Researcher: The target is a putative pterin-4-alpha-carbinolamine dehydratase from Cyanophyceae.

Target sequence: MSELLSEASIKEKISSLTDWDKIGTSLRRTKKLENFVEAIAFVNKLVEPAEVANHHPDISISYNKVTINLTTHDAGGLTQKDFDLAKVISQIE

Starting nanobody, numbered sequentially along the chain: QVQLVESGGGLVQAGGSLRLSCAASGSTSNILYMGWYRQAPGKQRELVAAILDNGNIYYADSVKGRFTLSRDNAKNTVYLQMNSLKPEDTAVYYCNVIARGTYWGQGTQVTVSS

Here is the predicted structure of the unmutated complex.
């Protein structure tokens, strides 16, 4: 079971993430793509990294906008798993 | 830009072994994901094994216990040791890297004969 990160650790780790916000006990990123086809293509690129991490985001799609939420449900908040996967997702275009 | 060079494929008898390698070059400072996929004729490409920069390693159920993924960070190279090969492992194997973009190698053929 992953350990909840302290507020200090979260603050430090967030400073190295671009385009992610802390929303309550989650990390959230919204990416705007050219159109719906590109939004779906982007979502499909998230599958294998999430499987390799054994950690899965909540994903919503609104036309050309993809919103990604990361949290560790069984820990009730943010753990290193969330930041590790967020870092990978940040590199997917 | 990242360039990927795959090697190690070939023809082998069932029960044999092969070692695939994938060397990344170019803008490699931020490689966060390296993995192997395979595609058999008429089938969709499937994830075989991959490693995250944090050390997490994934294996498809069909290869667990037979394939071992390892990484040499100094060379930006990932290796797939494939033991106890079966005819069902016959496919083109592709290297995939995530490092400010997603990159794919050209593929290397693995053929396992009965």
């Amino acid at each position: 079971m992953s350990e909840l990160l302290s507020e200090a650790s979260i603050k430090e780790k967030i400073s190295s993430l671009t385009d992610w916000d802390k929303i309550g006990t989650s990390l959230r990123r919204t990416k705007k793509l050219e159109n719906f086809v590109e939004a779906i293509a982007f979502v499909n690129k998230l599958v294998e990294p999430a499987e390799v991490a054994n950690h899965h985001p909540d994903i919503s799609i609104s036309y050309n906008k993809v919103t990604i939420n990361l949290t560790t449900h069984d820990a009730g908040g943010l753990t290193q798993k969330d930041f590790d996967l967020a870092k990978v997702i940040s590199q997917i275009e | 830009q990242v360039q990927l060079v795959e090697s190690g494929g070939g023809l082998v008898q069932a029960g044999g072994s092969l070692r695939l390698s994938c060397a990344a070059s170019g803008s490699t400072s931020n490689i966060l994901y390296m993995g192997w996929y395979r595609q058999a004729p008429g089938k969709q490409r499937e994830l075989v094994a991959a490693i995250l920069d944090n050390g997490n390693i994934y294996y498809a159920d069909s290869v667990k216990g037979r394939f071992t993924l390892s990484r040499d960070n100094a060379k930006n190279t990932v290796y797939l040791q494939m033991n106890s090969l079966k005819p069902e492992d016959t496919a083109v194997y592709y290297c995939n890297v995530i490092a400010r973009g997603t990159y794919w190698g050209q593929g290397t053929q693995v053929t396992v004969s009965s």

Modeller: All structures and changes in binding here are computed predictions, not measurements.

Researcher: What does D53E/Y58F/R100L do to the nanobody?

Modeller: Predicted binding is much weaker. In the starting binder, D53 in CDR2 forms a salt bridge with target K87, Y58 rests against target V52, and R100 in CDR3 has a backbone hydrogen bond with target Q91. The mutant cannot be placed reliably on the target, so the longer acid, the missing hydroxyl and the lost positive charge are all possible causes.

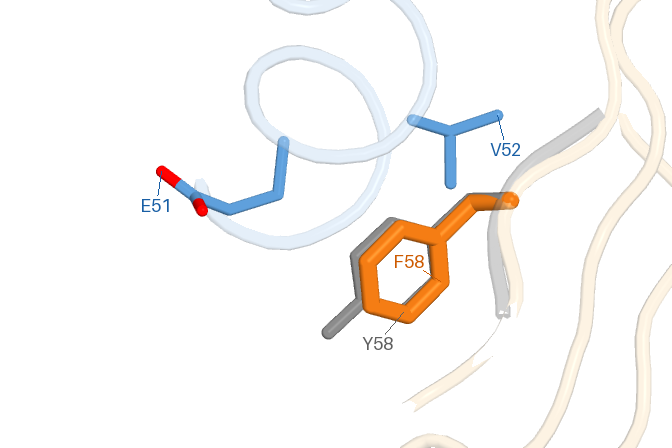
Y58F overlaid on the earlier pose near target E51 and V52, with the old side chain gray, the new one orange and target residues blue. The close-ups each come from a single predicted structure, whose polar contacts are dashed; the text goes by what most predictions agree on, which may be fewer bonds.

Researcher: What about three asparagines, Y33N/D53N/Y58N?

Modeller: The modelled interaction gets far weaker. Binder Y33 in CDR1 spans target E48, P49 and V52, whereas the smaller N33 reaches only V52. Neutral N53 gives up the salt bridge to target K87, N58 trades packing for a hydrogen bond to the backbone of target V52, and the binder shifts. Losing both aromatic surface and a charge pair probably outweighs the new bond.

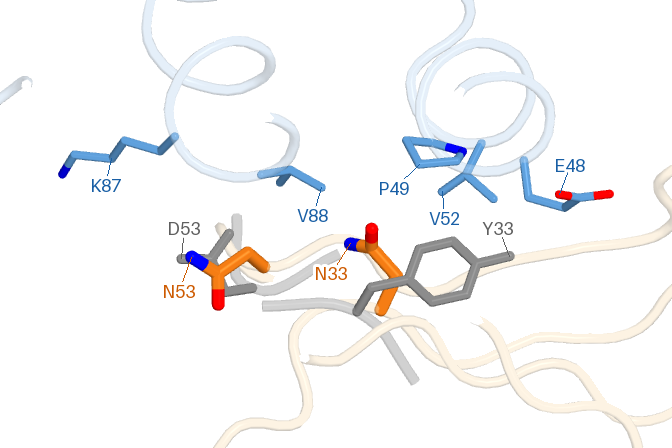
Y33N/D53N with target E48, P49, V52, K87 and V88.

Researcher: And N30D alone, in CDR1?

Modeller: Predicted binding is about unchanged, so the starting design remains the running best. N30 only grazes target Q91, and the aspartate finds no lasting partner for its charge. Binder N56 gains a hydrogen bond to the backbone of target A53, without evident benefit.

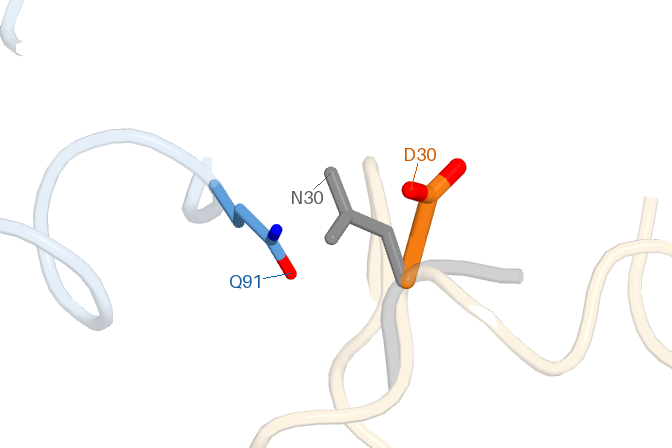
N30D beside target Q91.

Researcher: How does N56H/Y58D/R100Q fare?

Modeller: It is computed to be strongly unfavorable. Originally, binder N56 brushes target V52 and A53, Y58 covers that valine, and R100 bonds with target Q91. A carboxylate beside a valine could be costly, but the mutant has no dependable binding geometry to support that explanation.

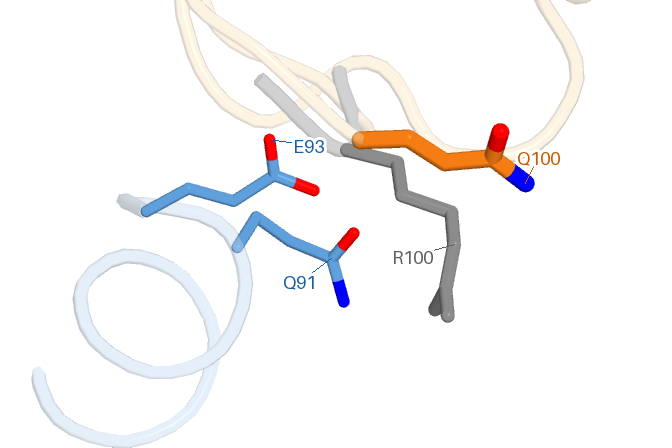
R100Q superimposed on the earlier pose, with target Q91 and E93.

Researcher: What happens with D53Y/N54R/G101N?

Modeller: Predicted binding is far weaker, and the binder's placement becomes uncertain. Each replaced residue makes a polar link: D53 to target K87, N54 to target D84, and G101, backbone to backbone, to target Q91. Arginine might seem a good partner for D84, but this combination cannot tell us whether it is.

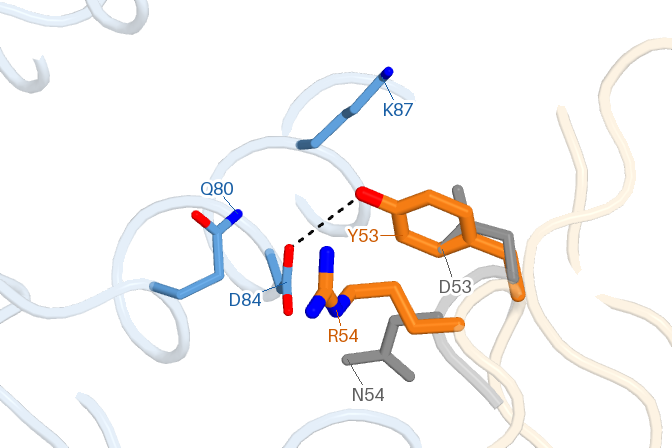
N54R/D53Y near target Q80, D84 and K87.

Researcher: What does a proline in CDR1 do, as L32P?

Modeller: The modelled interaction gets stronger, and this mutant becomes the running best. Leucine lies against target K87, V88 and Q91, while proline keeps only V88 and Q91. The contacts therefore don't explain the gain. Proline restricts the backbone and may hold the loop in a shape that suits this target helix.

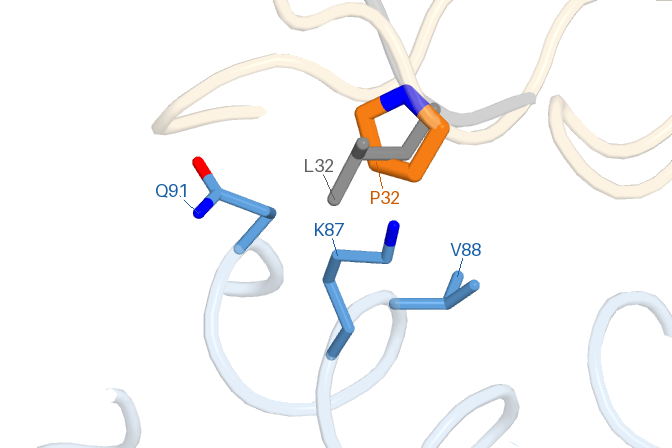
L32P with target K87, V88 and Q91.

Researcher: With P32 in place, what about A99G in CDR3?

Modeller: It is computed to be roughly neutral and is not kept. Alanine just skims target Q91, whereas glycine makes a main-chain hydrogen bond with the backbone of target E93 as the binder shifts. Binder N30 and L52 gain contacts, but L47 and A50 lose packing and D53 loses its salt bridge to target K87. The gains and losses seem to cancel.

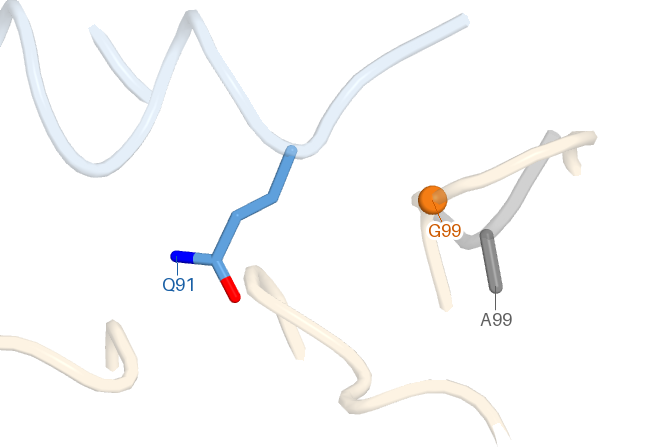
A99G near target Q91, with the old binder overlaid on the new pose.

Researcher: And N30S/P32L/T102S?

Modeller: Predicted binding is weaker. The restored L32 again reaches target K87 as well as V88 and Q91, S30 loses the asparagine's faint touch on K87, and binder position 102 has no stable contact either way. Since L32P helps on its own, reversing it is the likeliest cause.

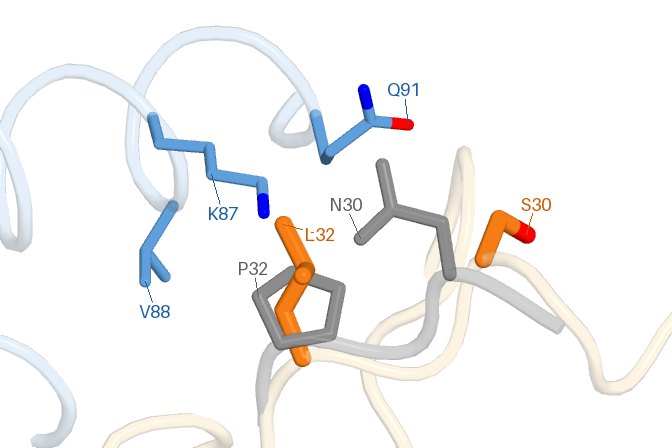
P32L/N30S with target K87, V88 and Q91.

Researcher: What do the larger side chains of N30Q/A99L/G101K do?

Modeller: They make the modelled interaction much weaker. Binder Q30 and L99 meet the target only glancingly, and K101 loses the glycine's backbone pairing with target Q91. The salt bridge from binder D53 also goes, along with packing by L47 and A50. A long side chain at 101 may disturb the close approach of CDR3, though its effect is not isolated.

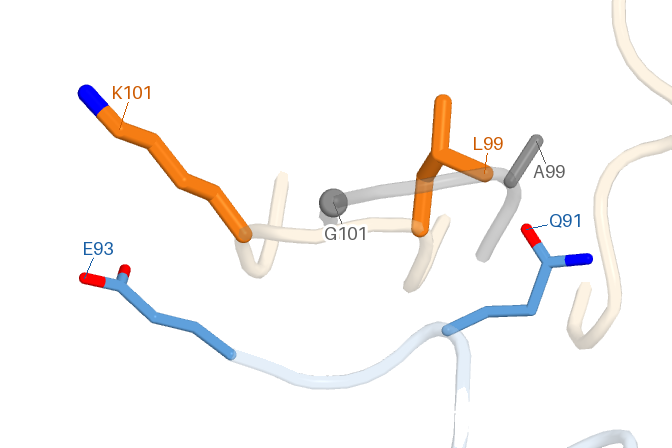
A99L/G101K beside target Q91 and E93.

Researcher: How about A99S?

Modeller: This is computed to be favorable, and S99 joins P32 in the running best. Like alanine, serine only grazes target Q91, but the neighboring binder R100 gains a backbone-to-backbone hydrogen bond with that residue. The small polar side chain may help indirectly, by adjusting how the loop lies.

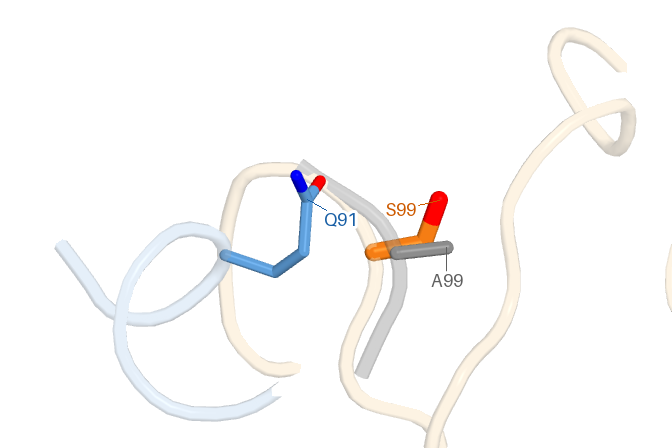
A99S next to target Q91.

Researcher: What comes of adding N30D/Y58G/T102S?

Modeller: Predicted binding is stronger, and all three are carried forward. Where N30 only brushes target K87 and Q91, D30 forms a salt bridge with the lysine and a hydrogen bond with the glutamine. G58 gives up most of the tyrosine's contact with target V52, which binder Y33 and A50 also stop packing against, and S102 has no steady partner. D30 is a plausible contributor, but N30D alone is neutral in the starting design, so any benefit seems to depend on the other mutations now present.

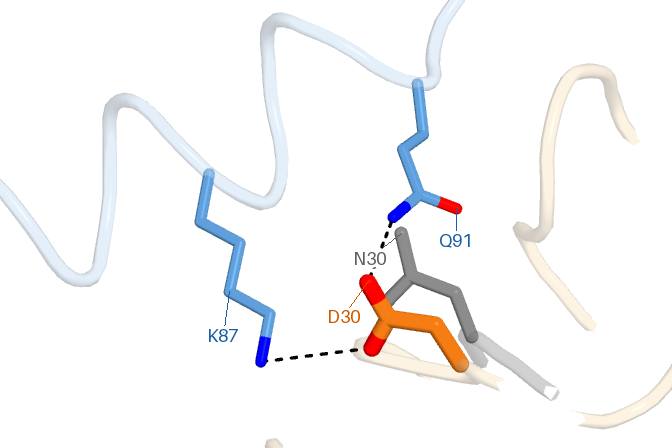
N30D with target K87 and Q91.

Researcher: What if the charge in CDR3 is reversed with R100D?

Modeller: The modelled interaction becomes far weaker, with no trustworthy arrangement of the complex. R100's hydrogen bond with target Q91 involves backbone, yet the side chain evidently matters. An aspartate might be repelled by nearby target E93 or might change the loop's shape.

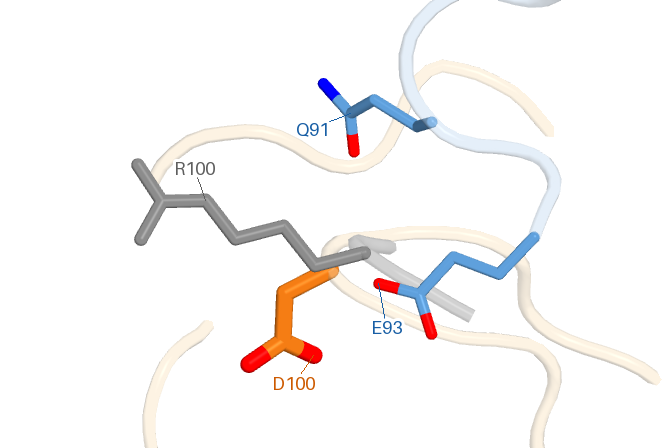
R100D overlaid on the earlier pose, near target Q91 and E93.

Researcher: And L52Y, in the binder's CDR2?

Modeller: It is computed to be highly unfavorable. Leucine sits against target V52 and A53. Tyrosine keeps both, reaches target V88 and hydrogen bonds to the backbone of target P49. Packing also grows elsewhere, but binder Y33 no longer rests on target E48, nor N54 on target D84. The bulky ring may be pushing its neighbors out of more useful positions.

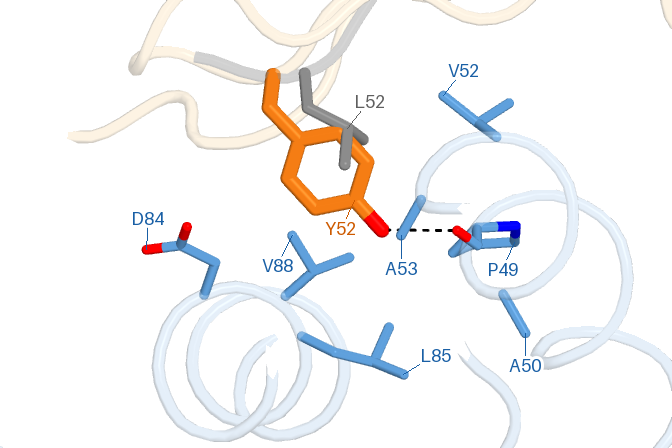
L52Y among target P49, A50, V52, A53, D84, L85 and V88.

Researcher: What does I98S do?

Modeller: Predicted binding drops sharply. I98 in CDR3 nestles against target Q91 and I92, and the serine mutant cannot be positioned with any certainty. A short polar side chain probably cannot replace the branched hydrophobic surface that supports the loop here.

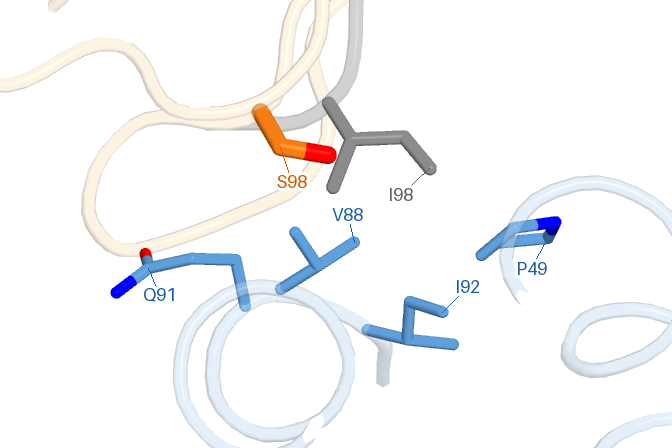
I98S with target P49, V88, Q91 and I92.

Researcher: How does Y33R compare with the running best?

Modeller: Its modelled interaction is much weaker, and no convincing binding mode emerges. The tyrosine lies over target E48 and P49. Arginine could in principle pair with the glutamate, but this spot appears to prefer a flat ring against the proline and the glutamate's carbon chain.

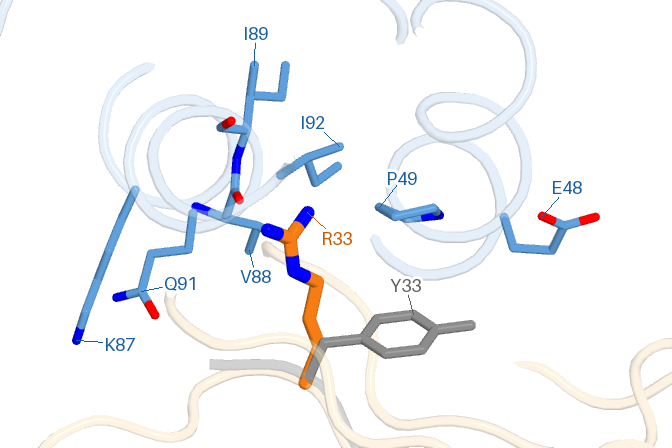
Y33R placed on the earlier pose, with target E48, P49, K87, V88, I89, Q91 and I92.

Researcher: And Y33A/D53S/N54E?

Modeller: That combination is computed to be very unfavorable. The binder shifts, and A33 meets target V88 instead of E48 and P49. S53 cannot keep the salt bridge to target K87, while E54 loses the hydrogen bond to target D84 and puts like charges close together. Binder D30, P32 and I98 lose contacts too, and new ones, including a hydrogen bond from framework Y37 to target E48, apparently don't compensate.

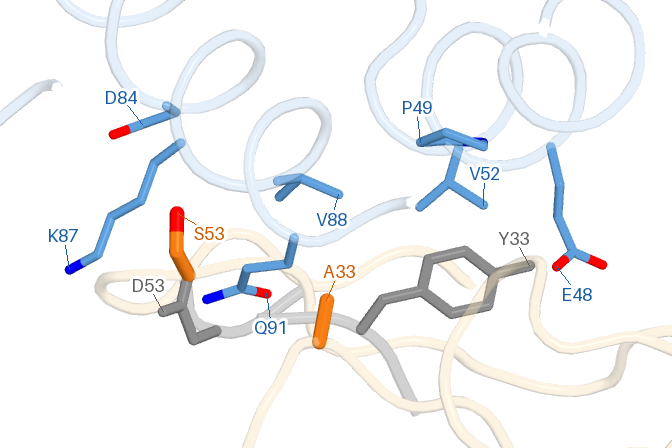
Y33A/D53S with target E48, P49, V52, D84, K87, V88 and Q91.

Researcher: What about R100K?

Modeller: Predicted binding stays about level, so the running best keeps arginine. Lysine preserves the positive charge and the backbone hydrogen bond with target Q91, and adds a link between the two main chains there. Either long basic side chain seems to fit.

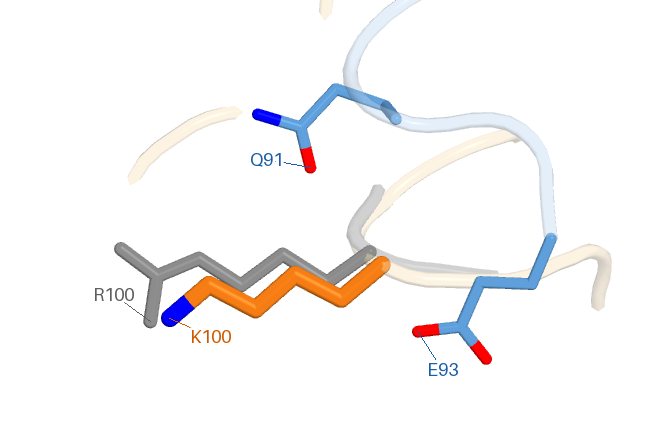
R100K beside target Q91 and E93.

Researcher: What is the effect of G101Y?

Modeller: The modelled interaction weakens greatly, leaving the bound geometry unresolved. Glycine pairs its backbone with that of target Q91. A large ring may obstruct that approach or disfavor the backbone shape it needs, which would also fit the mutants carrying asparagine or lysine here.

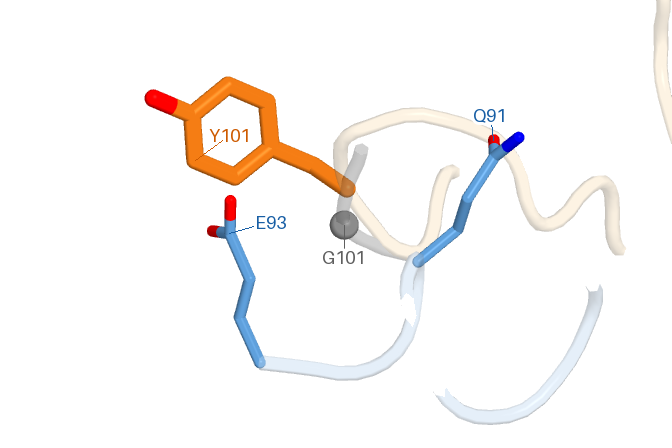
G101Y superimposed on the earlier pose, near target Q91 and E93.

Researcher: And Y33F?

Modeller: It is computed to make essentially no difference, and tyrosine stays. Phenylalanine covers target E48 and P49 just as tyrosine does, suggesting that the ring does the work and the hydroxyl is dispensable.

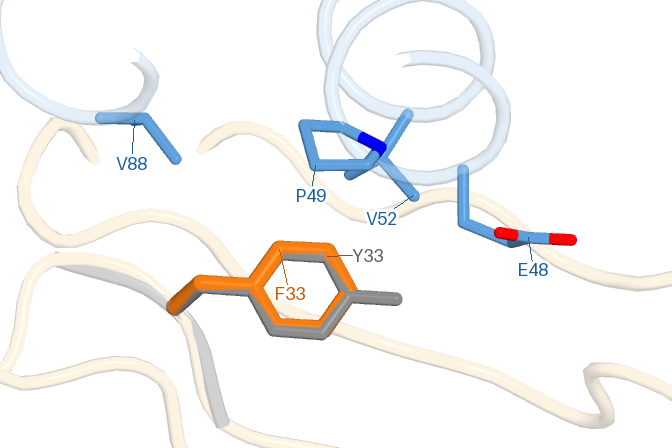
Y33F with target E48, P49, V52 and V88.

Researcher: Which design is best overall?

Modeller: The one carrying N30D/L32P/Y58G/A99S/T102S. Its predicted binding is far stronger than the starting design's, and its interface is modelled with confidence.

Final sequence: QVQLVESGGGLVQAGGSLRLSCAASGSTSDIPYMGWYRQAPGKQRELVAAILDNGNIGYADSVKGRFTLSRDNAKNTVYLQMNSLKPEDTAVYYCNVISRGSYWGQGTQVTVSS

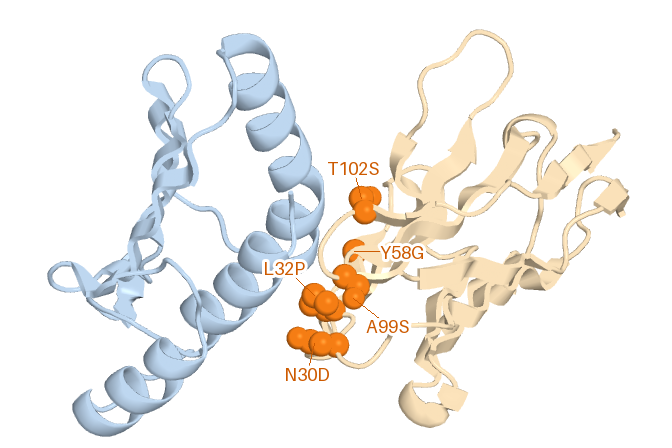
The whole final complex, with the target pale blue, the binder pale orange and side chains that differ from the start as orange spheres.

Researcher: So what does this target want from a binder?

Modeller: The predictions favor nonpolar packing against its helices, bordered by well-matched polar contacts. For packing, that means an aromatic ring at binder position 33 over target E48 and P49, with framework Y37 and L47 also meeting E48. It also means leucine at binder 52 against target V52 and A53, proline at 32 against target V88 and Q91, and isoleucine at 98 against target Q91 and I92.

On the polar side, the favored design has aspartates at binder 30 and 53 pairing with target K87, and asparagines at 54 and 56 bonding to target D84 and the backbone of target A53, though the evidence for these comes mostly from combined mutations. In CDR3, the predictions favor serine at 99, arginine or lysine at 100 and glycine at 101, which appear to support backbone bonding with target Q91. Binder position 58 can do without its ring, at least alongside D30 and S102.

They argue against arginine at binder 33, tyrosine at 52, serine at 98, aspartate at 100 and bulk at 101. Extra contacts alone are a poor guide, since those gained at the expense of established ones can leave predicted binding unchanged or much weaker.